# Notebook: substitutions in a nanobody against a ThiS family protein

## The starting design

The target was a ThiS family protein from Acinetobacter, possibly one domain of a longer sequence. The binder was a nanobody of 115 residues. Both chains are numbered sequentially from their first residue.

Target sequence: MAEIKIKIETYGVIERHLPKDLILSCIENGLVAEILKQISDRYPDSLKSLDRCACAIGDEIISRHQKLSKDCTLVLLSPVAGG

Starting nanobody: QVQLQESGGGLVQAGGSLRLSCAVSGIFSSVDAHYWYRQAPGKQRELVAIIATDGRAVYADSAKGRFTISRDNTKNTVYLQMDNLKPEDTAVYYCNALVGDVYYWGQGTQVTVSS

Computed backbone of the complex, before any changes:
């Protein structure tokens, strides 16, 4: 069972609640949602922003149900309008 | 306090291009992010693109490679360049901005792509 490293990049409001240079580990094929839970567990003040952030890899928006199979940078962008 | 106004929509043949504009006016200290959404008849509104304060842009799968979001900070205006348009792109396009903790919406601009 391999671990992978996920670098977190933040843009917009979420930047105010998370440290710069945040790197997390998860098991290979872990869900994006599980990474977000690790973040909110460690940084509870980020929860509201994280619940509504757009997630991306490269320049493509991805689902929280997507699996991460290798080291990557997960981009979190300002909460989207959900209501 | 903040107002958004879209322009640039219209009728275009498939394969054509349009540039949408979203002018932001009113009293605000900074805009945290800008978004383009679209809503086709009978479908739910969907996110098309985001541009963050520093110019970082990301796109929905349906827009990637054909659409480009950009911003002119001197005019407080955000653009959506749409190339190689397809009939499936027919929708009302809405700009949306996050200012402080509040979301502001434009009224929408119709884009119709004929085959």
């Amino acid at each position: 069972m391999a671990e992978i490293k996920i670098k977190i990049e933040t843009y917009g409001v979420i930047e105010r609640h998370l440290p710069k240079d945040l790197i997390l580990s998860c098991i290979e094929n872990g869900l994006v949602a599980e990474i977000l839970k690790q973040i909110s567990d460690r940084y509870p003040d980020s929860l509201k922003s994280l619940d509504r952030c757009a997630c991306a890899i490269g320049d493509e928006i991805i689902s929280r149900h997507q699996k991460l199979s290798k080291d990557c940078t997960l981009v979190l962008l300002s909460p989207v309008a959900g209501g | 306090q903040v107002q958004l106004q879209e322009s640039g929509g219209g009728l275009v043949q498939a394969g054509g291009s349009l540039r949408l504009s979203c002018a932001v006016s009113g009293i605000f200290s900074s805009v945290d992010a800008h978004y383009w959404y679209r809503q086709a008849p009978g479908k739910q509104r969907e996110l098309v693109a985001i541009i963050a304060t520093d110019g970082r842009a990301v796109y929905a799968d349906s827009a990637k490679g054909r659409f480009t979001i950009s911003r002119d900070n001197t005019k407080n205006t955000v653009y959506l360049q749409m190339d190689n348009l397809k009939p499936e792109d027919t929708a009302v396009y809405y700009c949306n901005a996050l200012v402080g903790d509040v979301y502001y919406w434009g009224q929408g601009t119709q884009v119709t792509v004929s085959s």

Structures and effects alike were computed, the effects from a structure prediction model's rating of the interface; nothing was measured.

In the modelled complex, the nanobody's second binding loop (CDR2) covered a mostly greasy patch. Its Ile50 and Val58 lay against target Ile61 and Leu77, while Ala52, Asp54 and Arg56 sat on target Tyr11. Tyr35 in CDR1, Tyr37 in the framework and Tyr103 in CDR3 gripped the target's tail, Pro79 to Ala81, with side-chain hydrogen bonds to its backbone. Charge framed the site: binder Asp32 paired with target Arg16, and binder Lys64 with target Asp59 and Glu60. This design was the first template.

## Isoleucine 50 to valine, asparagine 96 to isoleucine

This double mutant was predicted to bind much more weakly, and the template stayed. Ile50 had filled space against target Ile61 and Leu77; Asn96, in CDR3, had only grazed target Ala81. The model gave the mutant no trustworthy placement, so its new contacts are unknown. Valine's shorter side chain may have filled the greasy patch less well, but the two substitutions were not separated.

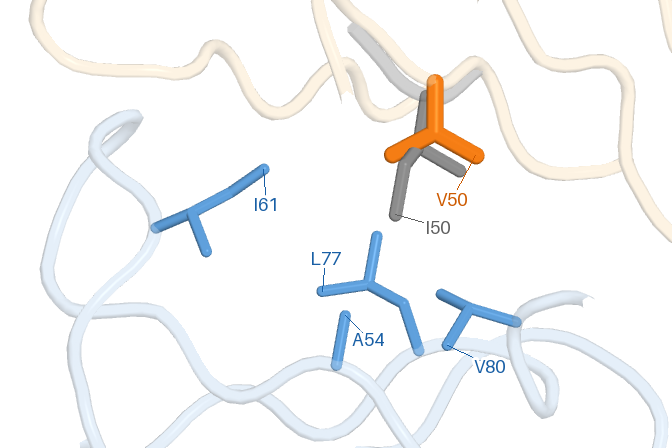
Isoleucine 50 to valine, laid onto the earlier design's pose, near target Ala54, Ile61, Leu77 and Val80; old side chain gray, new one orange, target residues blue. The close-ups each come from a single predicted structure, whose polar contacts are dashed; the text goes by what most predictions agree on, which may be fewer bonds.

## Aspartate 32 to alanine

The alanine mutant was predicted to bind much more weakly than the template, which was kept. In CDR1, Asp32 had rested on target Val13 and formed a salt bridge with target Arg16. Alanine has no charge to offer that arginine, a likely part of the loss, though the mutant's own pose was too uncertain to read.

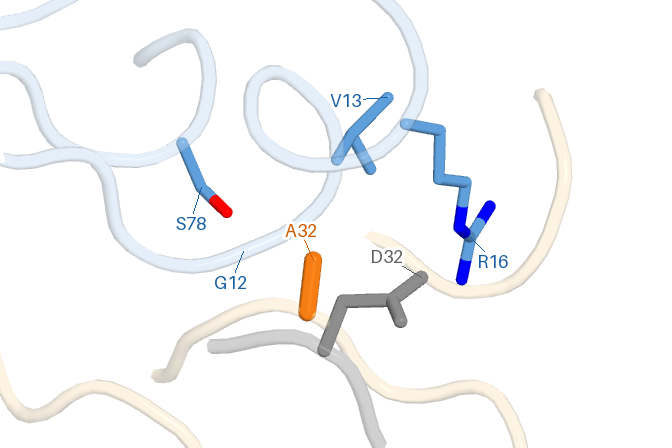
Aspartate 32 to alanine, laid onto the earlier design's pose, with target Gly12, Val13, Arg16 and Ser78.

## Aspartate 32 to serine, tyrosine 59 to arginine

Again the computed binding was much weaker, and the template did not change. Serine, like alanine, is uncharged and could not replace the salt bridge to target Arg16. Binder Tyr59, in CDR2, had paired backbone to backbone with target Asp59 and Ile61 and laid its side chain on that Asp59. How arginine fared there is unclear: the pose was unreliable, and neither substitution was tested apart from the other in this mutant.

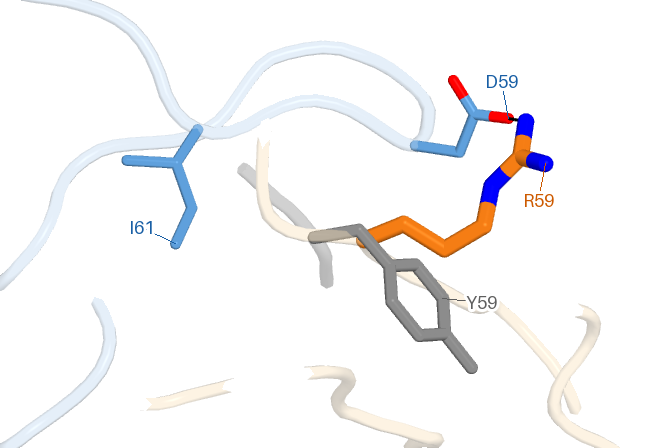
Tyrosine 59 to arginine, with target Asp59 and Ile61.

## Valine 58 to isoleucine, tyrosine 103 to phenylalanine

This pair was predicted to bind much more weakly; the template remained in place. Val58, in CDR2, had touched target Ala56, Asp59, Ile61 and Leu77. Tyr103 had covered target Pro79, Val80 and Ala81 while hydrogen bonding to the backbone of the first two. Phenylalanine keeps the ring but lacks the hydroxyl, so those hydrogen bonds could not form. With no dependable pose, the share owed to each substitution stayed open.

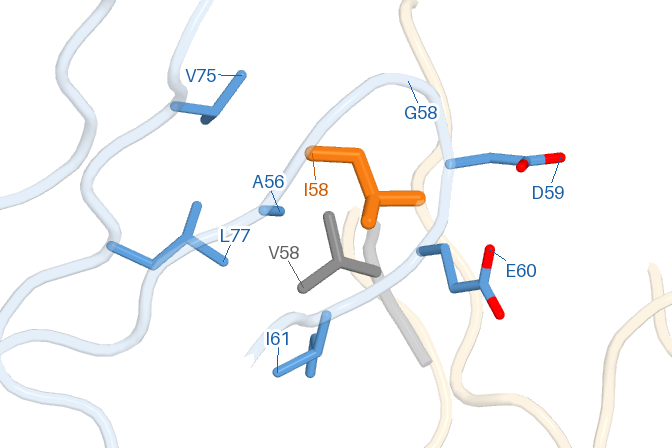
Valine 58 to isoleucine, with target Ala56, Gly58, Asp59, Glu60, Ile61, Val75 and Leu77.

## Tyrosine 35 to phenylalanine, tyrosine 103 to histidine

Predicted binding fell sharply, and the template was retained. Both tyrosines had held the target's tail: Tyr35 through the backbone of Pro79 and contact with Val80, Tyr103 through Pro79, Val80 and Ala81. Phenylalanine 35 cannot make the side-chain hydrogen bond, and histidine 103 offers a smaller, more polar ring. Either change could have hurt; the model settled on no clear arrangement that would show which.

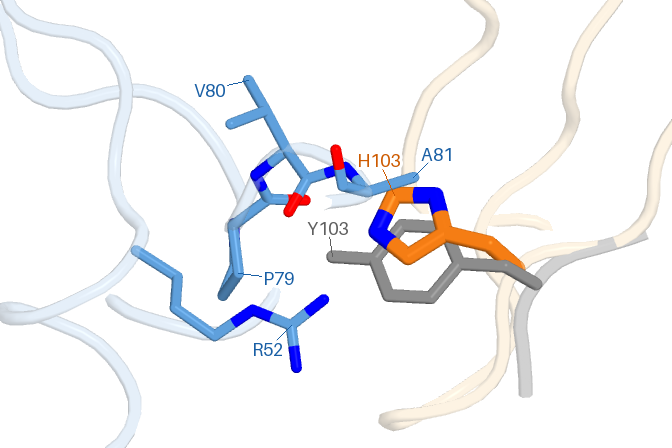
Tyrosine 103 to histidine, laid onto the earlier design's pose, with target Arg52, Pro79, Val80 and Ala81.

## Aspartate 32 to tyrosine

A large drop in predicted binding followed this single substitution, so the template stood. Tyrosine brought bulk and an aromatic ring to the place beside target Val13 and Arg16, but no negative charge. That fits the inference drawn from alanine and serine, that the charge mattered here, although the new contacts could not be read with confidence.

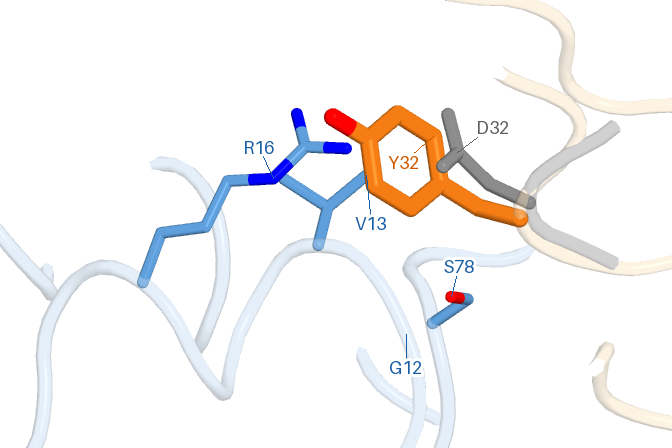
Aspartate 32 to tyrosine, laid onto the earlier design's pose, with target Gly12, Val13, Arg16 and Ser78.

## Valine 58 to isoleucine

Tested alone, isoleucine 58 was predicted to bind much more weakly, and the template was kept. This substitution was therefore enough by itself to cause a large loss, whatever phenylalanine 103 had added earlier. Isoleucine is as greasy as valine and slightly larger, so greasiness alone does not explain the result. The uncertain pose offered no further clue.

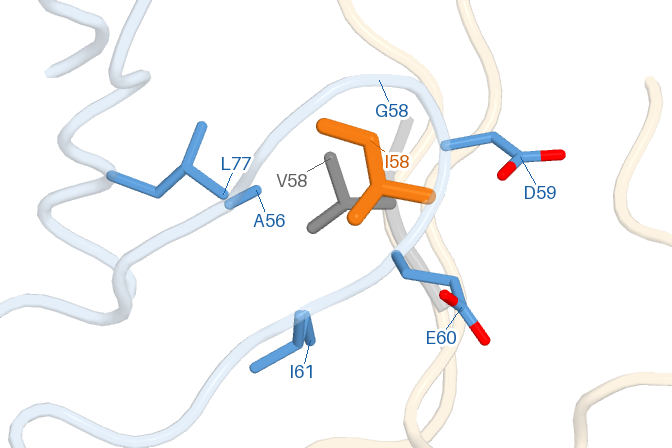
Valine 58 to isoleucine, with target Ala56, Gly58, Asp59, Glu60, Ile61 and Leu77.

## Phenylalanine 28 to isoleucine, valine 58 to phenylalanine

This mutant was predicted to bind more tightly and became the new template. Residue 28, in CDR1, had no steady target contact before or after. Phenylalanine 58 kept valine's partners and also reached target Tyr11 and Val75, so its broad aromatic ring probably suited the patch. Elsewhere, Asp54 gained a hydrogen bond to target Tyr11, Arg56 a salt bridge with target Glu9, and Asp101 one with target Arg16. Some contacts by Arg56, Tyr59 and Lys64 faded. The two substitutions were not separated.

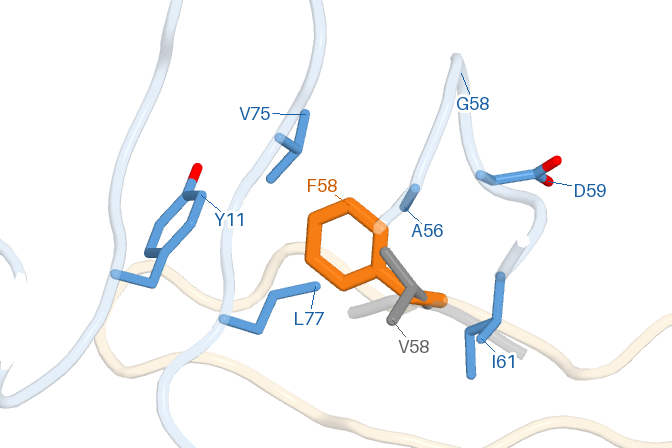
Valine 58 to phenylalanine, with target Tyr11, Ala56, Gly58, Asp59, Ile61, Val75 and Leu77.

## Arginine 56 to histidine, alanine 57 to arginine

The pair was predicted to bind much more weakly, leaving the template as it was. Histidine 56 kept the hydrogen bond to target Tyr11 but lost the salt bridge with target Glu9, a plausible cost, since histidine carries positive charge less dependably than arginine. Residue 57 made only slight contact with target Asp59 in either form, though its effect was never isolated.

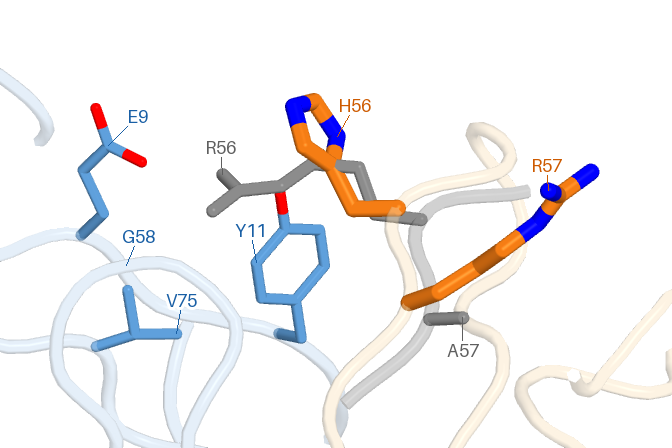
Arginine 56 to histidine and alanine 57 to arginine, with target Glu9, Tyr11, Gly58 and Val75.

## Alanine 52 to serine

Serine 52 was predicted to bind more weakly, and the template was not replaced. Alanine and serine both lay against the ring of target Tyr11, so the listed contacts do not explain the loss. The added polar hydroxyl may simply have been less at home there.

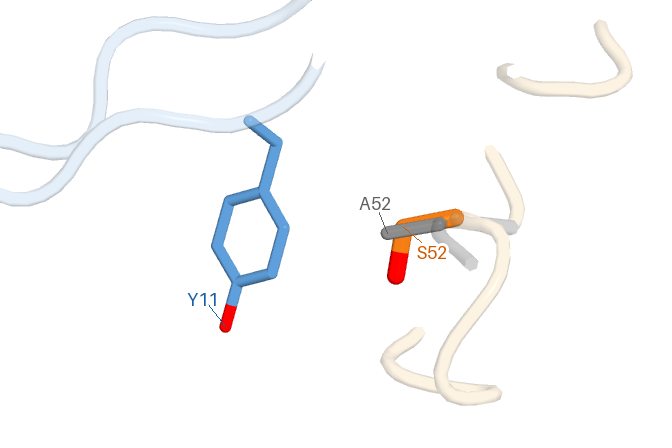
Alanine 52 to serine, with target Tyr11.

## Aspartate 54 to tyrosine

This mutant, too, was predicted to bind more weakly than the template, which was carried on. Asp54 had both touched target Tyr11 and hydrogen bonded to it. Tyrosine 54 kept no steady contact with the target, and losing that polar link probably contributed.

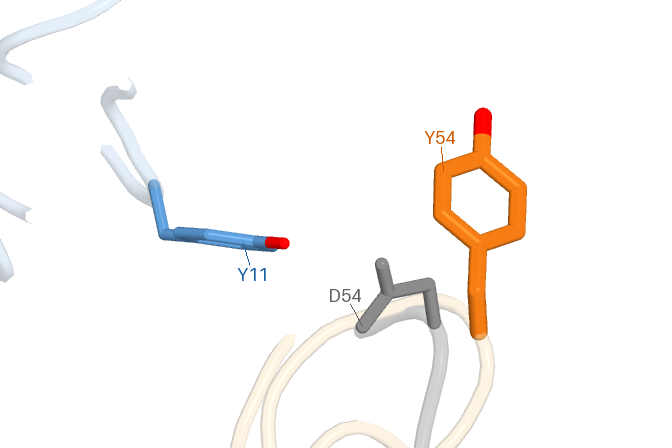
Aspartate 54 to tyrosine, with target Tyr11.

## Tyrosine 35 to glutamine, arginine 56 to leucine

Predicted binding was much weaker, and the template held. Glutamine 35 only skimmed the target's tail, where tyrosine had rested on Pro79. Leucine 56 lay on target Tyr11 but, being uncharged, could not keep the salt bridge with target Glu9. Both losses may have counted; renewed contact between Lys64 and target Glu60 did not make up for them.

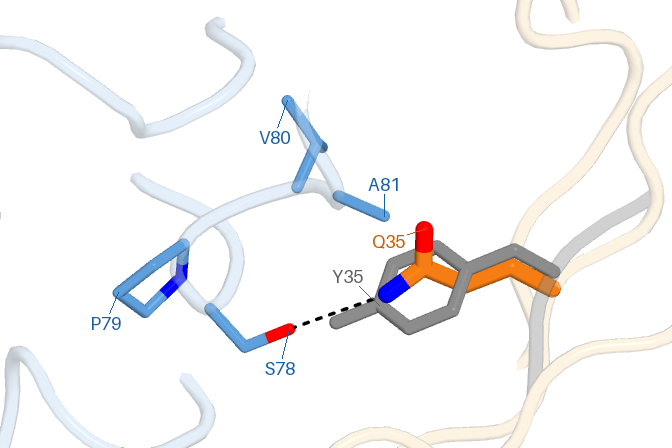
Tyrosine 35 to glutamine, with target Ser78, Pro79, Val80 and Ala81.

## Phenylalanine 58 to tryptophan, tyrosine 59 to phenylalanine

The pair was predicted to bind more weakly, so the template was unchanged. Tryptophan 58 kept every partner of phenylalanine and added a hydrogen bond to the backbone of target Gly58. Phenylalanine 59 kept the backbone pairing with target Asp59 and Ile61. The one listed loss was Asp54's packing against target Tyr11; tryptophan's extra bulk may have disturbed it, but the contacts do not settle the matter.

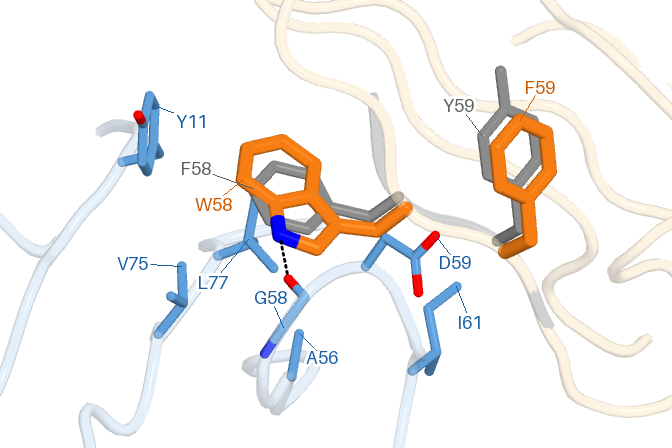
Phenylalanine 58 to tryptophan and tyrosine 59 to phenylalanine, with target Tyr11, Ala56, Gly58, Asp59, Ile61, Val75 and Leu77.

## Alanine 33 to methionine

Methionine 33 was predicted to bind more tightly, and this mutant became the template. Alanine 33, in CDR1, had been too short for steady contact. The longer, greasy methionine reached target Tyr11 and Leu77, which probably accounts for part of the gain. Tyr37, Tyr59 and Lys64 also gained contact with target Ala81, Asp59 and Glu60, respectively.

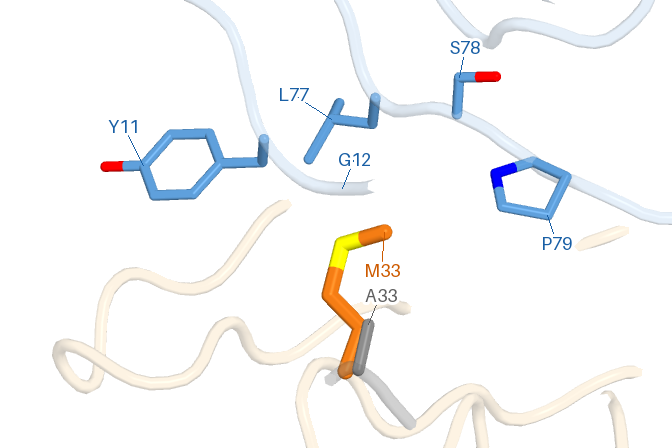
Alanine 33 to methionine, with target Tyr11, Gly12, Leu77, Ser78 and Pro79.

## Threonine 53 to arginine, leucine 98 to phenylalanine

This double mutant was predicted to bind more tightly than the template and took its place. Residue 53, in CDR2, had no steady target contact in either form. In CDR3, leucine 98 had rested on target Pro79; phenylalanine, with its larger ring, also covered target Val13, a likely help. The gain came despite the loss of Asp101's salt bridge with target Arg16 and the approach of Asp32 to the like-charged target Glu15. Credit remains shared.

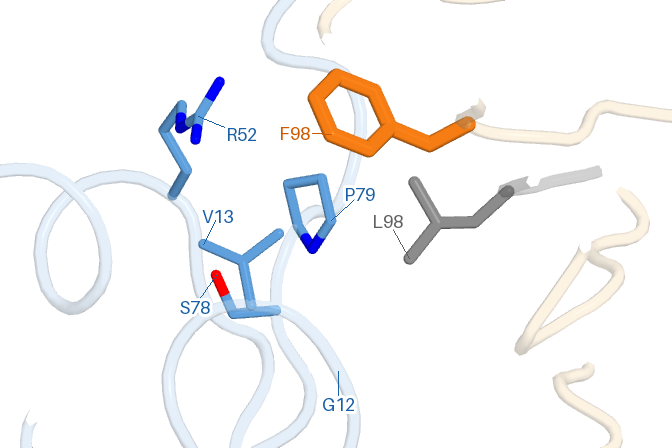
Leucine 98 to phenylalanine, with target Gly12, Val13, Arg52, Ser78 and Pro79.

## Tyrosine 35 to aspartate, phenylalanine 58 to leucine

The pair was predicted to bind much more weakly, and the template stayed. Aspartate 35 barely met the target's tail, losing tyrosine's contacts and its hydrogen bond to the backbone of Pro79. Leucine 58 kept most of the greasy patch but lost target Tyr11, as did Met33 and Ala52. A small charged group replacing an aromatic ring at 35 is one likely cause, but leucine's share is unknown.

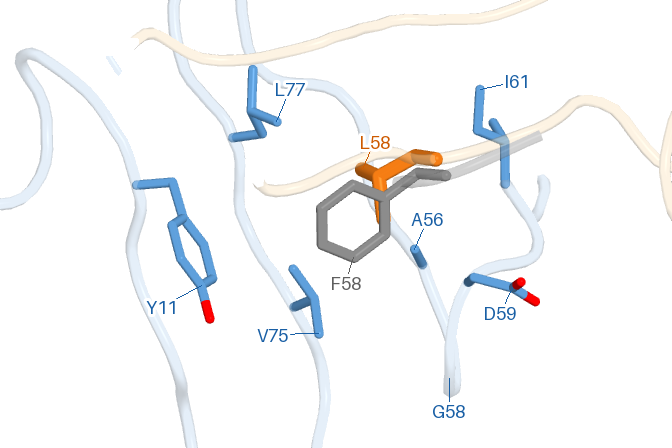
Phenylalanine 58 to leucine, with target Tyr11, Ala56, Gly58, Asp59, Ile61, Val75 and Leu77.

## The final design

The best design overall was the template carrying isoleucine 28, methionine 33, arginine 53, phenylalanine 58 and phenylalanine 98. It was predicted to bind much more tightly than the starting design, with a confidently modelled interface.

Final nanobody: QVQLQESGGGLVQAGGSLRLSCAVSGIISSVDMHYWYRQAPGKQRELVAIIARDGRAFYADSAKGRFTISRDNTKNTVYLQMDNLKPEDTAVYYCNAFVGDVYYWGQGTQVTVSS

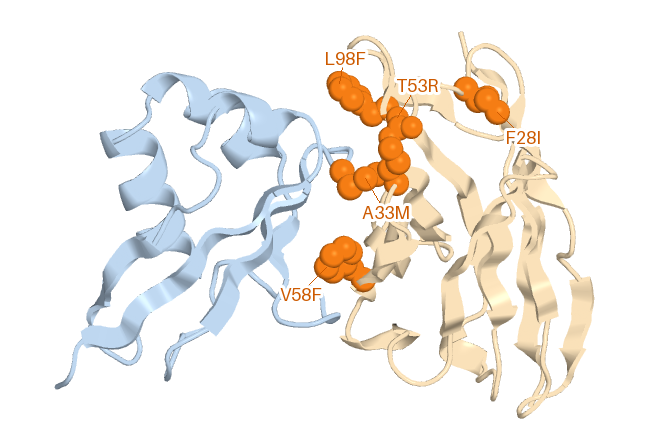
The whole final complex, target pale blue and binder pale orange, with the side chains that differ from the start shown as orange spheres.

## What this target wants from a binder

The predictions favor a broad, greasy CDR2 surface over target Tyr11, Ala56, Ile61, Val75 and Leu77. Phenylalanine was the best residue seen at 58. Isoleucine alone was much worse than valine, while tryptophan and leucine appeared only in weaker pairs. Ile50 is best left alone, with the caution that valine was tried only alongside another change. Methionine at 33 adds useful reach, and phenylalanine at 98 probably does too.

For the target's tail, Pro79 to Ala81, they favor tyrosines at 35 and 103, which combine a ring with hydrogen bonding. Every replacement there came in a much weaker pair, so the separate costs are unproven.

Around target Tyr11, small Ala52 and acidic Asp54 outperformed serine and tyrosine in single tests. Arg56 suits target Glu9, though its replacements were never tested alone. Asp32 was costly to replace in the starting design, but its salt bridge with target Arg16 is absent from the final pose, so its present value is less certain. Predictions advise against trading these charges away or assuming that any greasy side chain will do. Whether any of these designs truly binds is unknown.